Q: What is the target, and where does the binder sit?

A: It is CusR, a bacterial DNA-binding transcriptional activator, possibly just one domain of it. The binder, a nanobody, sits against a helix and a neighbouring strand. All structures and outcomes here are computed predictions, not experimental measurements.

Q: The target sequence is: MTRGATRITLTSKEFTLLEFFLRHQGEVLPRSLIASQVWDMNFDSDTNAIDVAVKRLRAKIDNDFEPKLIQTVRGVGYMLEVPDGR

The starting nanobody, our first parent, is: QVQLVESGGGSVQAGGSLRLSCAASGKTSSIKRVGWFRQAPGKEREGVAALLVRFGFVYYADSVKGRFTVSLDNAKNTVYLQMNSLKPEDTALYYCAAAPRYPRGYMDPASYDYWGQGTQVTVSA

In silico complex, binder last:
Amino acid sequence: MTRGATRITLTSKEFTLLEFFLRHQGEVLPRSLIASQVWDMNFDSDTNAIDVAVKRLRAKIDNDFEPKLIQTVRGVGYMLEVPDGR
Amino acid sequence: QVQLVESGGGSVQAGGSLRLSCAASGKTSSIKRVGWFRQAPGKEREGVAALLVRFGFVYYADSVKGRFTVSLDNAKNTVYLQMNSLKPEDTALYYCAAAPRYPRGYMDPASYDYWGQGTQVTVSA
């Protein structure tokens, strides 16, 4: 796996989201938990913002790279795995 | 333990450039995040940029985005801050900091465990 030596600039929300995933590597994170921890959402509101943010993050760090870091867990949420890496 | 030493500070006129270095020693393989911070006289220390070392992902404060660039030389265990188009308001004592984890507040000094001594950057009009 390689993202290369090229720096990838993230927005504030993307960086916050990625670090949340990194703190919870290997854990399946429900959309509601992501919403509360990254967006401070406490209501039964539309979580579409979560899916949009993950899509944007994937476009920057995953779509053109292998192995994929971010996995969708259908019906639940997302998980990030970092390969044993150099 | 990790030790950090900044260098490269100095005085320049507005519009000039400087490159700061943050040389790390000790258990450098444990470092997950490096942050650049600055503190102007009479102000609180503020985050400038954050780098996720393993991936090369970076965030820049809005005030420096497009002018400052962070880079990493793994062979030298050194993180750089290239500062272009410097302004008088960039005058500050600049610090690098390192964290062995990903605690909340990547731009919050409290989330970093190890600190350098700081290097002064002075930008004259």

Numbering sequentially along each chain, could the nanobody mutations F57I and R104E weaken the interaction?

A: Yes, predicted binding drops sharply. In the parent, Phe57 in CDR2 rests against the target's Arg3, Ile8, Leu10, Leu18 and Ile61. Arg104 in CDR3 hydrogen-bonds to target Gln37, near the like-charged Arg23. The variant has no reliable pose, so its new contacts are unknown.

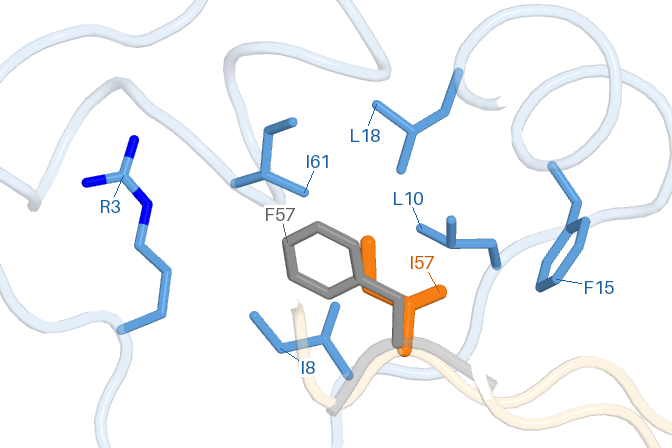
F57I overlaid on the parent's pose near target Ile8 and Leu10, with the old side chain gray, the new orange and target residues blue. Here and below, any dashes link polar atoms that lie close in one sampled model; some don't hold up in repeat predictions, and the text doesn't count them.

Q: How would F57I with Y106H change the interaction?

A: It is expected to weaken it greatly. The parent's Tyr106, in CDR3, hydrogen-bonds to target Ser12 and lies against Phe15 and Thr16. Histidine is smaller and more polar and may cover that helix poorly, but no dependable pose confirms this.

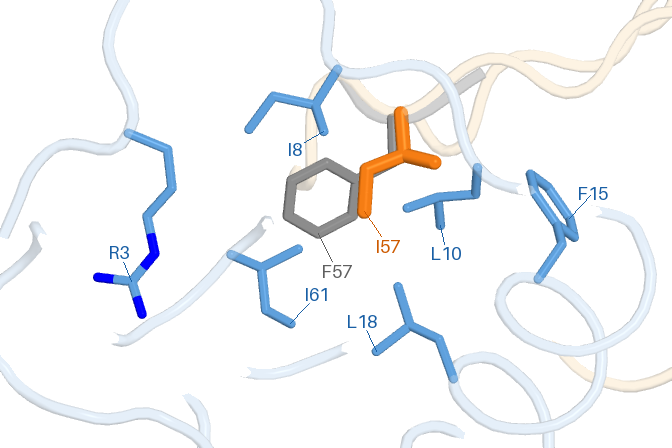
F57I overlaid on the parent's pose beside target Leu10 and Leu18.

Q: Summarise the consequence of combining F57I, R104E and Y106H.

A: Greatly reduced predicted binding, with no settled placement. Glutamate might seem a good partner for target Arg23, yet adding it brings no rescue.

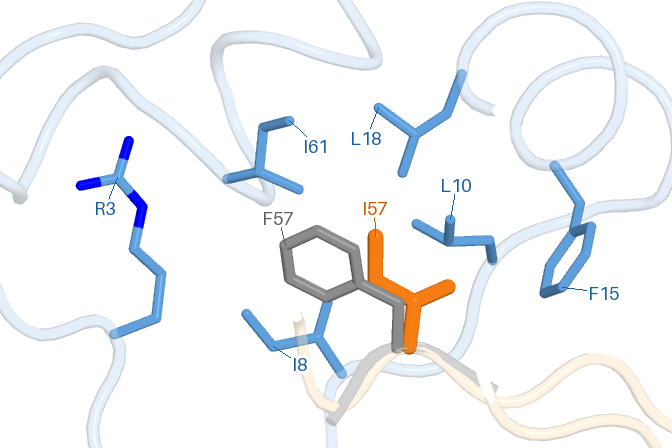
F57I overlaid on the parent's pose near target Phe15 and Ile61.

Q: Could F57I, R101S and Y106H weaken binding?

A: Yes, the predicted loss is large and the pose uncertain. Arg101 in CDR3 has no lasting target contact to lose. Every variant so far contains F57I, but none tests it alone.

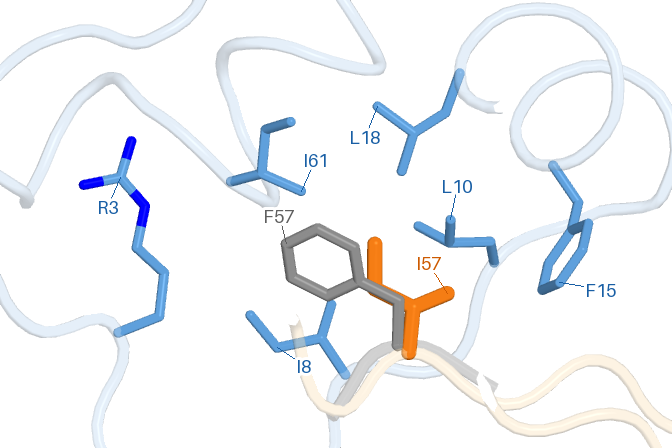
F57I overlaid on the parent's pose by target Arg3 and Ile8.

Q: How would R33H, V58Q and Y59R change things?

A: They would probably weaken binding severely. Arg33 in CDR1 forms a salt bridge with target Glu19, which the shorter, mostly neutral histidine is unlikely to keep. In CDR2, Val58 pairs its backbone with target Ile8 and Leu10, while Tyr59 covers Thr11, Ser12 and Phe15. No clear pose emerges to separate the effects.

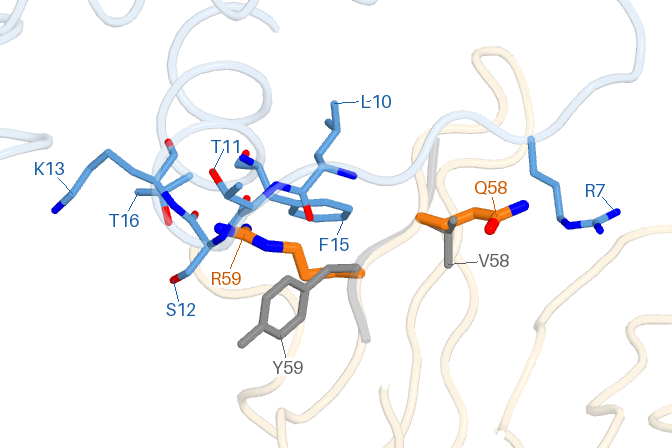
Y59R and V58Q overlaid on the parent's pose near target Leu10, Ser12 and Phe15.

Q: Summarise the effect of just R104E and Y106H.

A: Much weaker predicted binding, again without a trustworthy pose. This CDR3 pair does harm even with Phe57 intact, perhaps by disturbing the contacts with target Gln37 and Phe15.

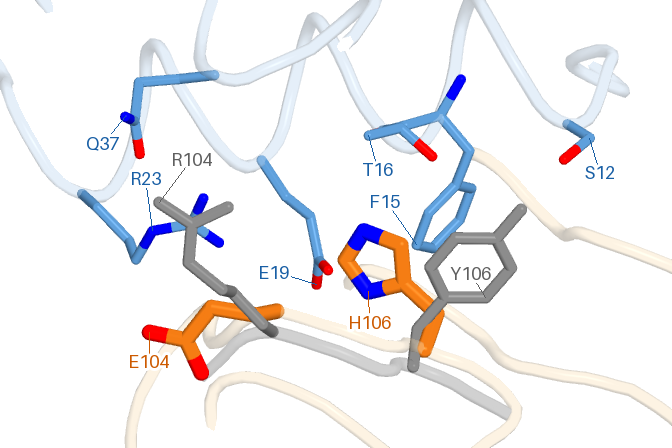
Y106H and R104E overlaid on the parent's pose near target Phe15, Arg23 and Gln37.

Q: Could R54N with Y106K weaken the interaction?

A: Yes, it likely weakens it greatly. Arg54 in CDR2 reaches target Val82 and the Pro83 backbone. Asparagine may fall short, and lysine puts a charge where a ring meets target Phe15. Both explanations are inferences, since the placement is unresolved.

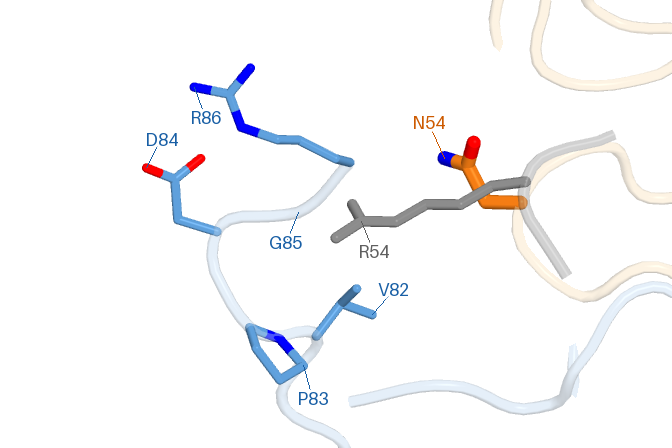
R54N overlaid on the parent's pose beside target Val82 and Pro83.

Q: How would R33G, F57L and Y102R affect binding?

A: They are predicted to weaken it greatly, leaving no credible pose. Glycine removes the salt bridge to target Glu19. Tyr102 in CDR3 lies against target Glu19 and Leu22, and an arginine there might be repelled by Arg23. The part played by Leu57 is unclear.

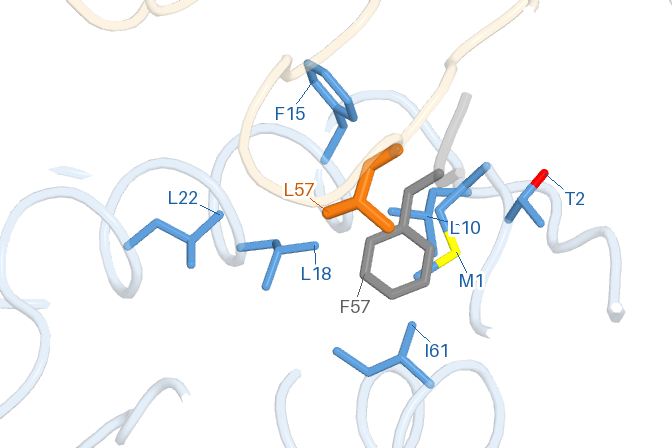
F57L with target Leu10, Phe15, Leu18 and Ile61.

Q: Summarise the consequence of L52M, G56F and V58I.

A: Reduced predicted binding. In the parent's CDR2, Leu52 touches target Phe15, Leu18 and Glu19, while Gly56 and Val58 make backbone hydrogen bonds to the target strand. A bulky ring replacing glycine could distort that pairing, though the pose is too uncertain to tell.

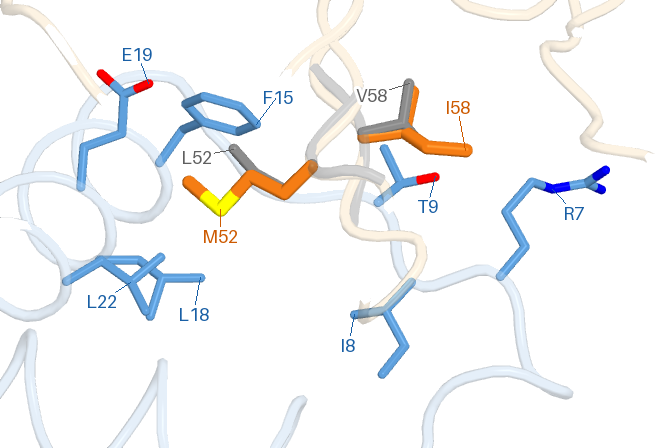
V58I and L52M near target Ile8, Thr9, Phe15 and Leu18.

Q: Could F55I and Y102W weaken binding?

A: Yes, the expected loss is large, with no reliable pose. Phe55 in CDR2 nestles against target Leu22, Leu69 and Val82, and Tyr102 also touches Leu22. Shrinking one side chain while enlarging the other may spoil their fit.

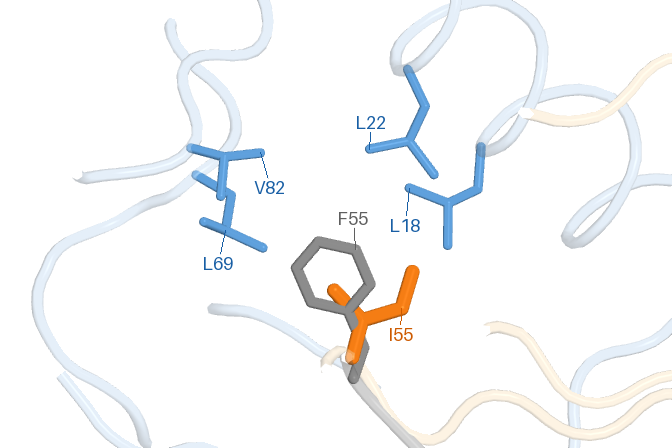
F55I overlaid on the parent's pose among target Leu22, Leu69 and Val82.

Q: How would R33K with A50R change the interaction?

A: It would likely weaken it sharply. Lysine keeps the charge facing target Glu19, but with different geometry. Ala50 in CDR2 sits against target Phe15, where arginine may not fit. Without a settled pose, neither can be singled out.

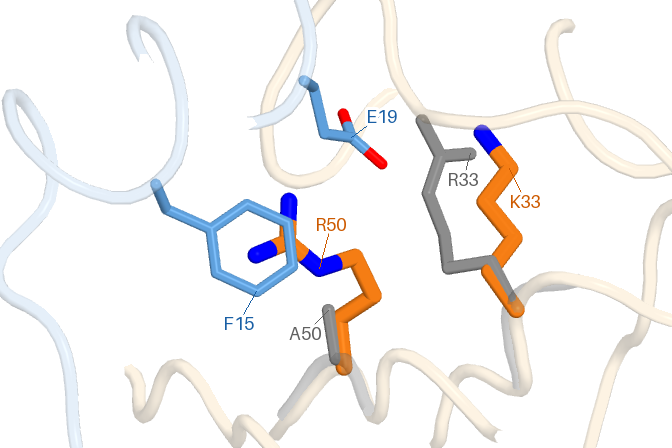
A50R and R33K overlaid on the parent's pose by target Phe15 and Glu19.

Q: Summarise the effect of V58T and Y106F.

A: Enhanced predicted binding, so this variant becomes the parent. Thr58 keeps the backbone pairing and adds hydrogen bonds to target Thr9 and the Ile8 backbone. Phe106 still rests on target Ser12 and Phe15, giving up the Ser12 hydrogen bonds and the Thr16 contact, which suggests the ring matters more than the hydroxyl. Elsewhere, Gly56 loses its bond to target Ile8, and Arg104 its bond to the Gln37 side chain. Either mutation could account for the gain.

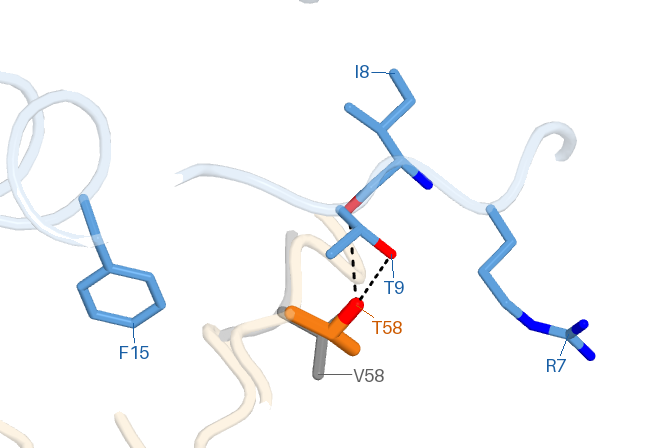
V58T beside target Arg7, Ile8 and Thr9.

Q: Could L52I, F57A and Y59R weaken this parent's interaction?

A: Yes, by a wide predicted margin. Ile52 and Arg59 keep their predecessors' partners, but Ala57 touches only target Leu10. Phe55 picks up target Arg3, Leu18 and Ile61, apparently without compensating. The underfilled hydrophobic patch is a plausible cause.

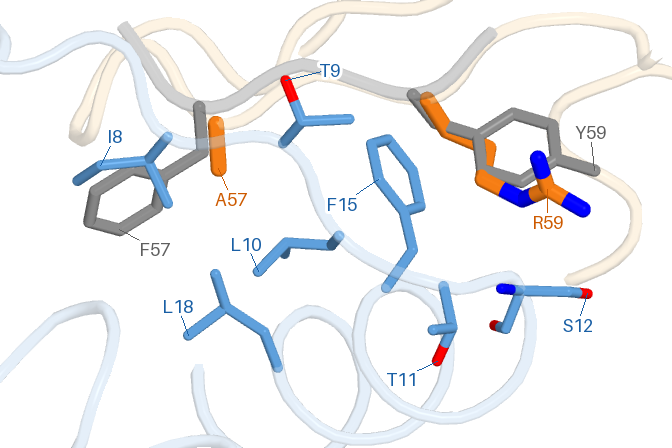
F57A and Y59R near target Leu10, Ser12 and Phe15.

Q: How would R33I, R54F and F57Y change binding?

A: They are expected to weaken it. Ile33 trades the salt bridge with target Glu19 for contact with Phe15. Phe54 stays against target Val82 and Arg86, shedding both a like-charge pairing and a hydrogen bond to the Arg86 backbone. Tyr57 loses only target Arg3. Leu52 and Tyr102 also leave Glu19, so losing hold of that residue may outweigh small gains at target Thr16 and Arg86.

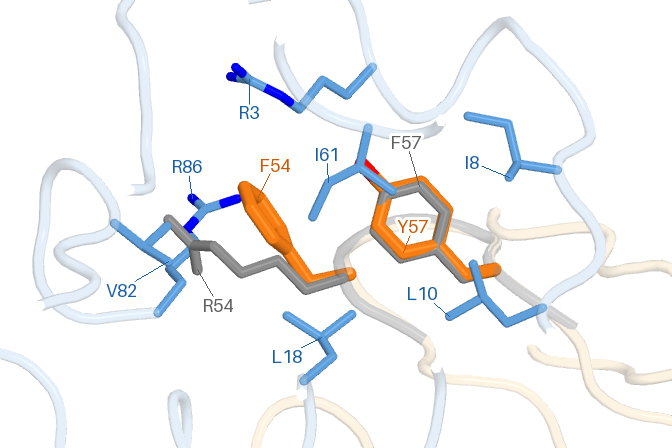
F57Y and R54F near target Leu10, Ile61, Val82 and Arg86.

Q: Summarise the consequence of V53P, F57I and T58V.

A: Enhanced predicted binding, making this the new parent. Ile57 lets go of target Arg3 and gains Phe15 while keeping Ile8, Leu10, Leu18 and Ile61. The restored Val58 leans on target Thr9 in place of threonine's side-chain hydrogen bonds, and Gly56 regains its bond to Ile8. Like the valine it replaces, Pro53 makes no steady contact, though it may stiffen CDR2. No mutation earns sole credit, but isoleucine at 57 is evidently acceptable in this setting.

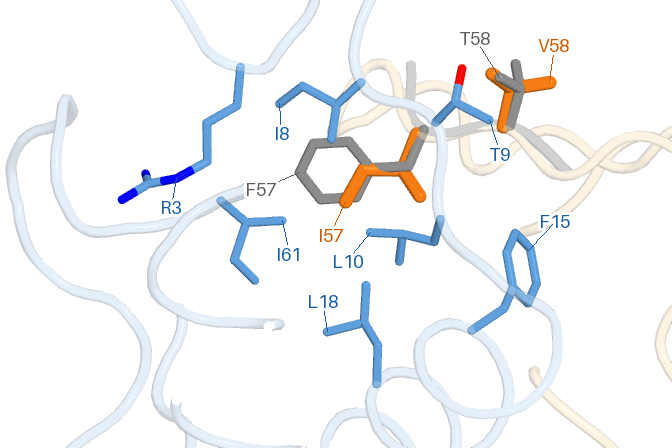
F57I and T58V with target Ile8, Thr9, Leu10 and Phe15.

Q: Could R104E and F106H weaken the interaction?

A: Yes, predicted binding falls steeply and no dependable pose remains. In this parent, Arg104 hydrogen-bonds to target Gln37 and Phe106 covers Ser12 and Phe15. Glutamate with histidine fares as poorly as before, perhaps by loosening both holds.

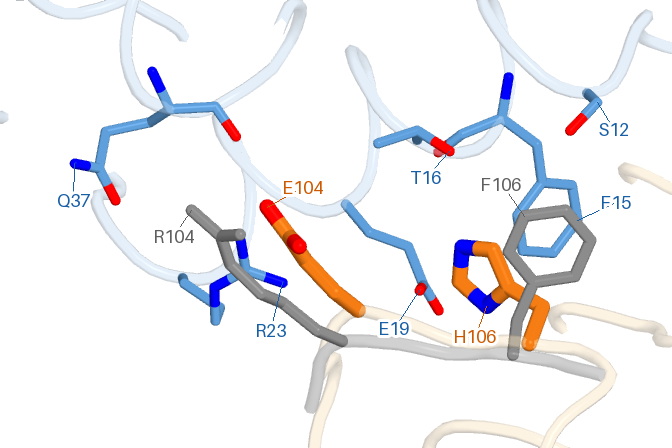
F106H and R104E overlaid on the parent's pose near target Ser12, Phe15 and Gln37.

Q: Which design is best overall?

A: The one carrying V53P, F57I and Y106F. It is predicted to bind far better than the start, with moderate confidence in its interface.

Its sequence is: QVQLVESGGGSVQAGGSLRLSCAASGKTSSIKRVGWFRQAPGKEREGVAALLPRFGIVYYADSVKGRFTVSLDNAKNTVYLQMNSLKPEDTALYYCAAAPRYPRGFMDPASYDYWGQGTQVTVSA

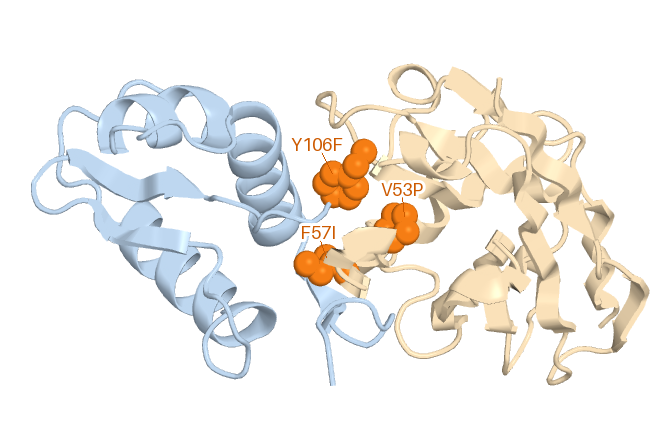
The final complex, with the target pale blue, the binder pale orange and side chains that differ from the start as orange spheres.

Q: What does this target want from a binder?

A: The predictions favor a CDR2 that pairs with the target strand through Gly56 and Val58. They favor substantial hydrophobic side chains alongside: Ile57 among target Ile8, Leu10, Phe15, Leu18 and Ile61, and Phe55 against Leu22, Leu69 and Val82. The binder's small Ala50, Leu52 and aromatic Tyr59 and Phe106 surround target Phe15. Arg33 pairs with target Glu19, Tyr102 covers Leu22, Arg104 reaches Gln37, and Arg54 meets the target's tail.

The predictions disfavor variants that replace Arg33, crowd positions 50 or 56, cut 57 down to alanine, put histidine or lysine at 106, or reverse the charge at 104. All these mutations come in combinations, so each warning is provisional.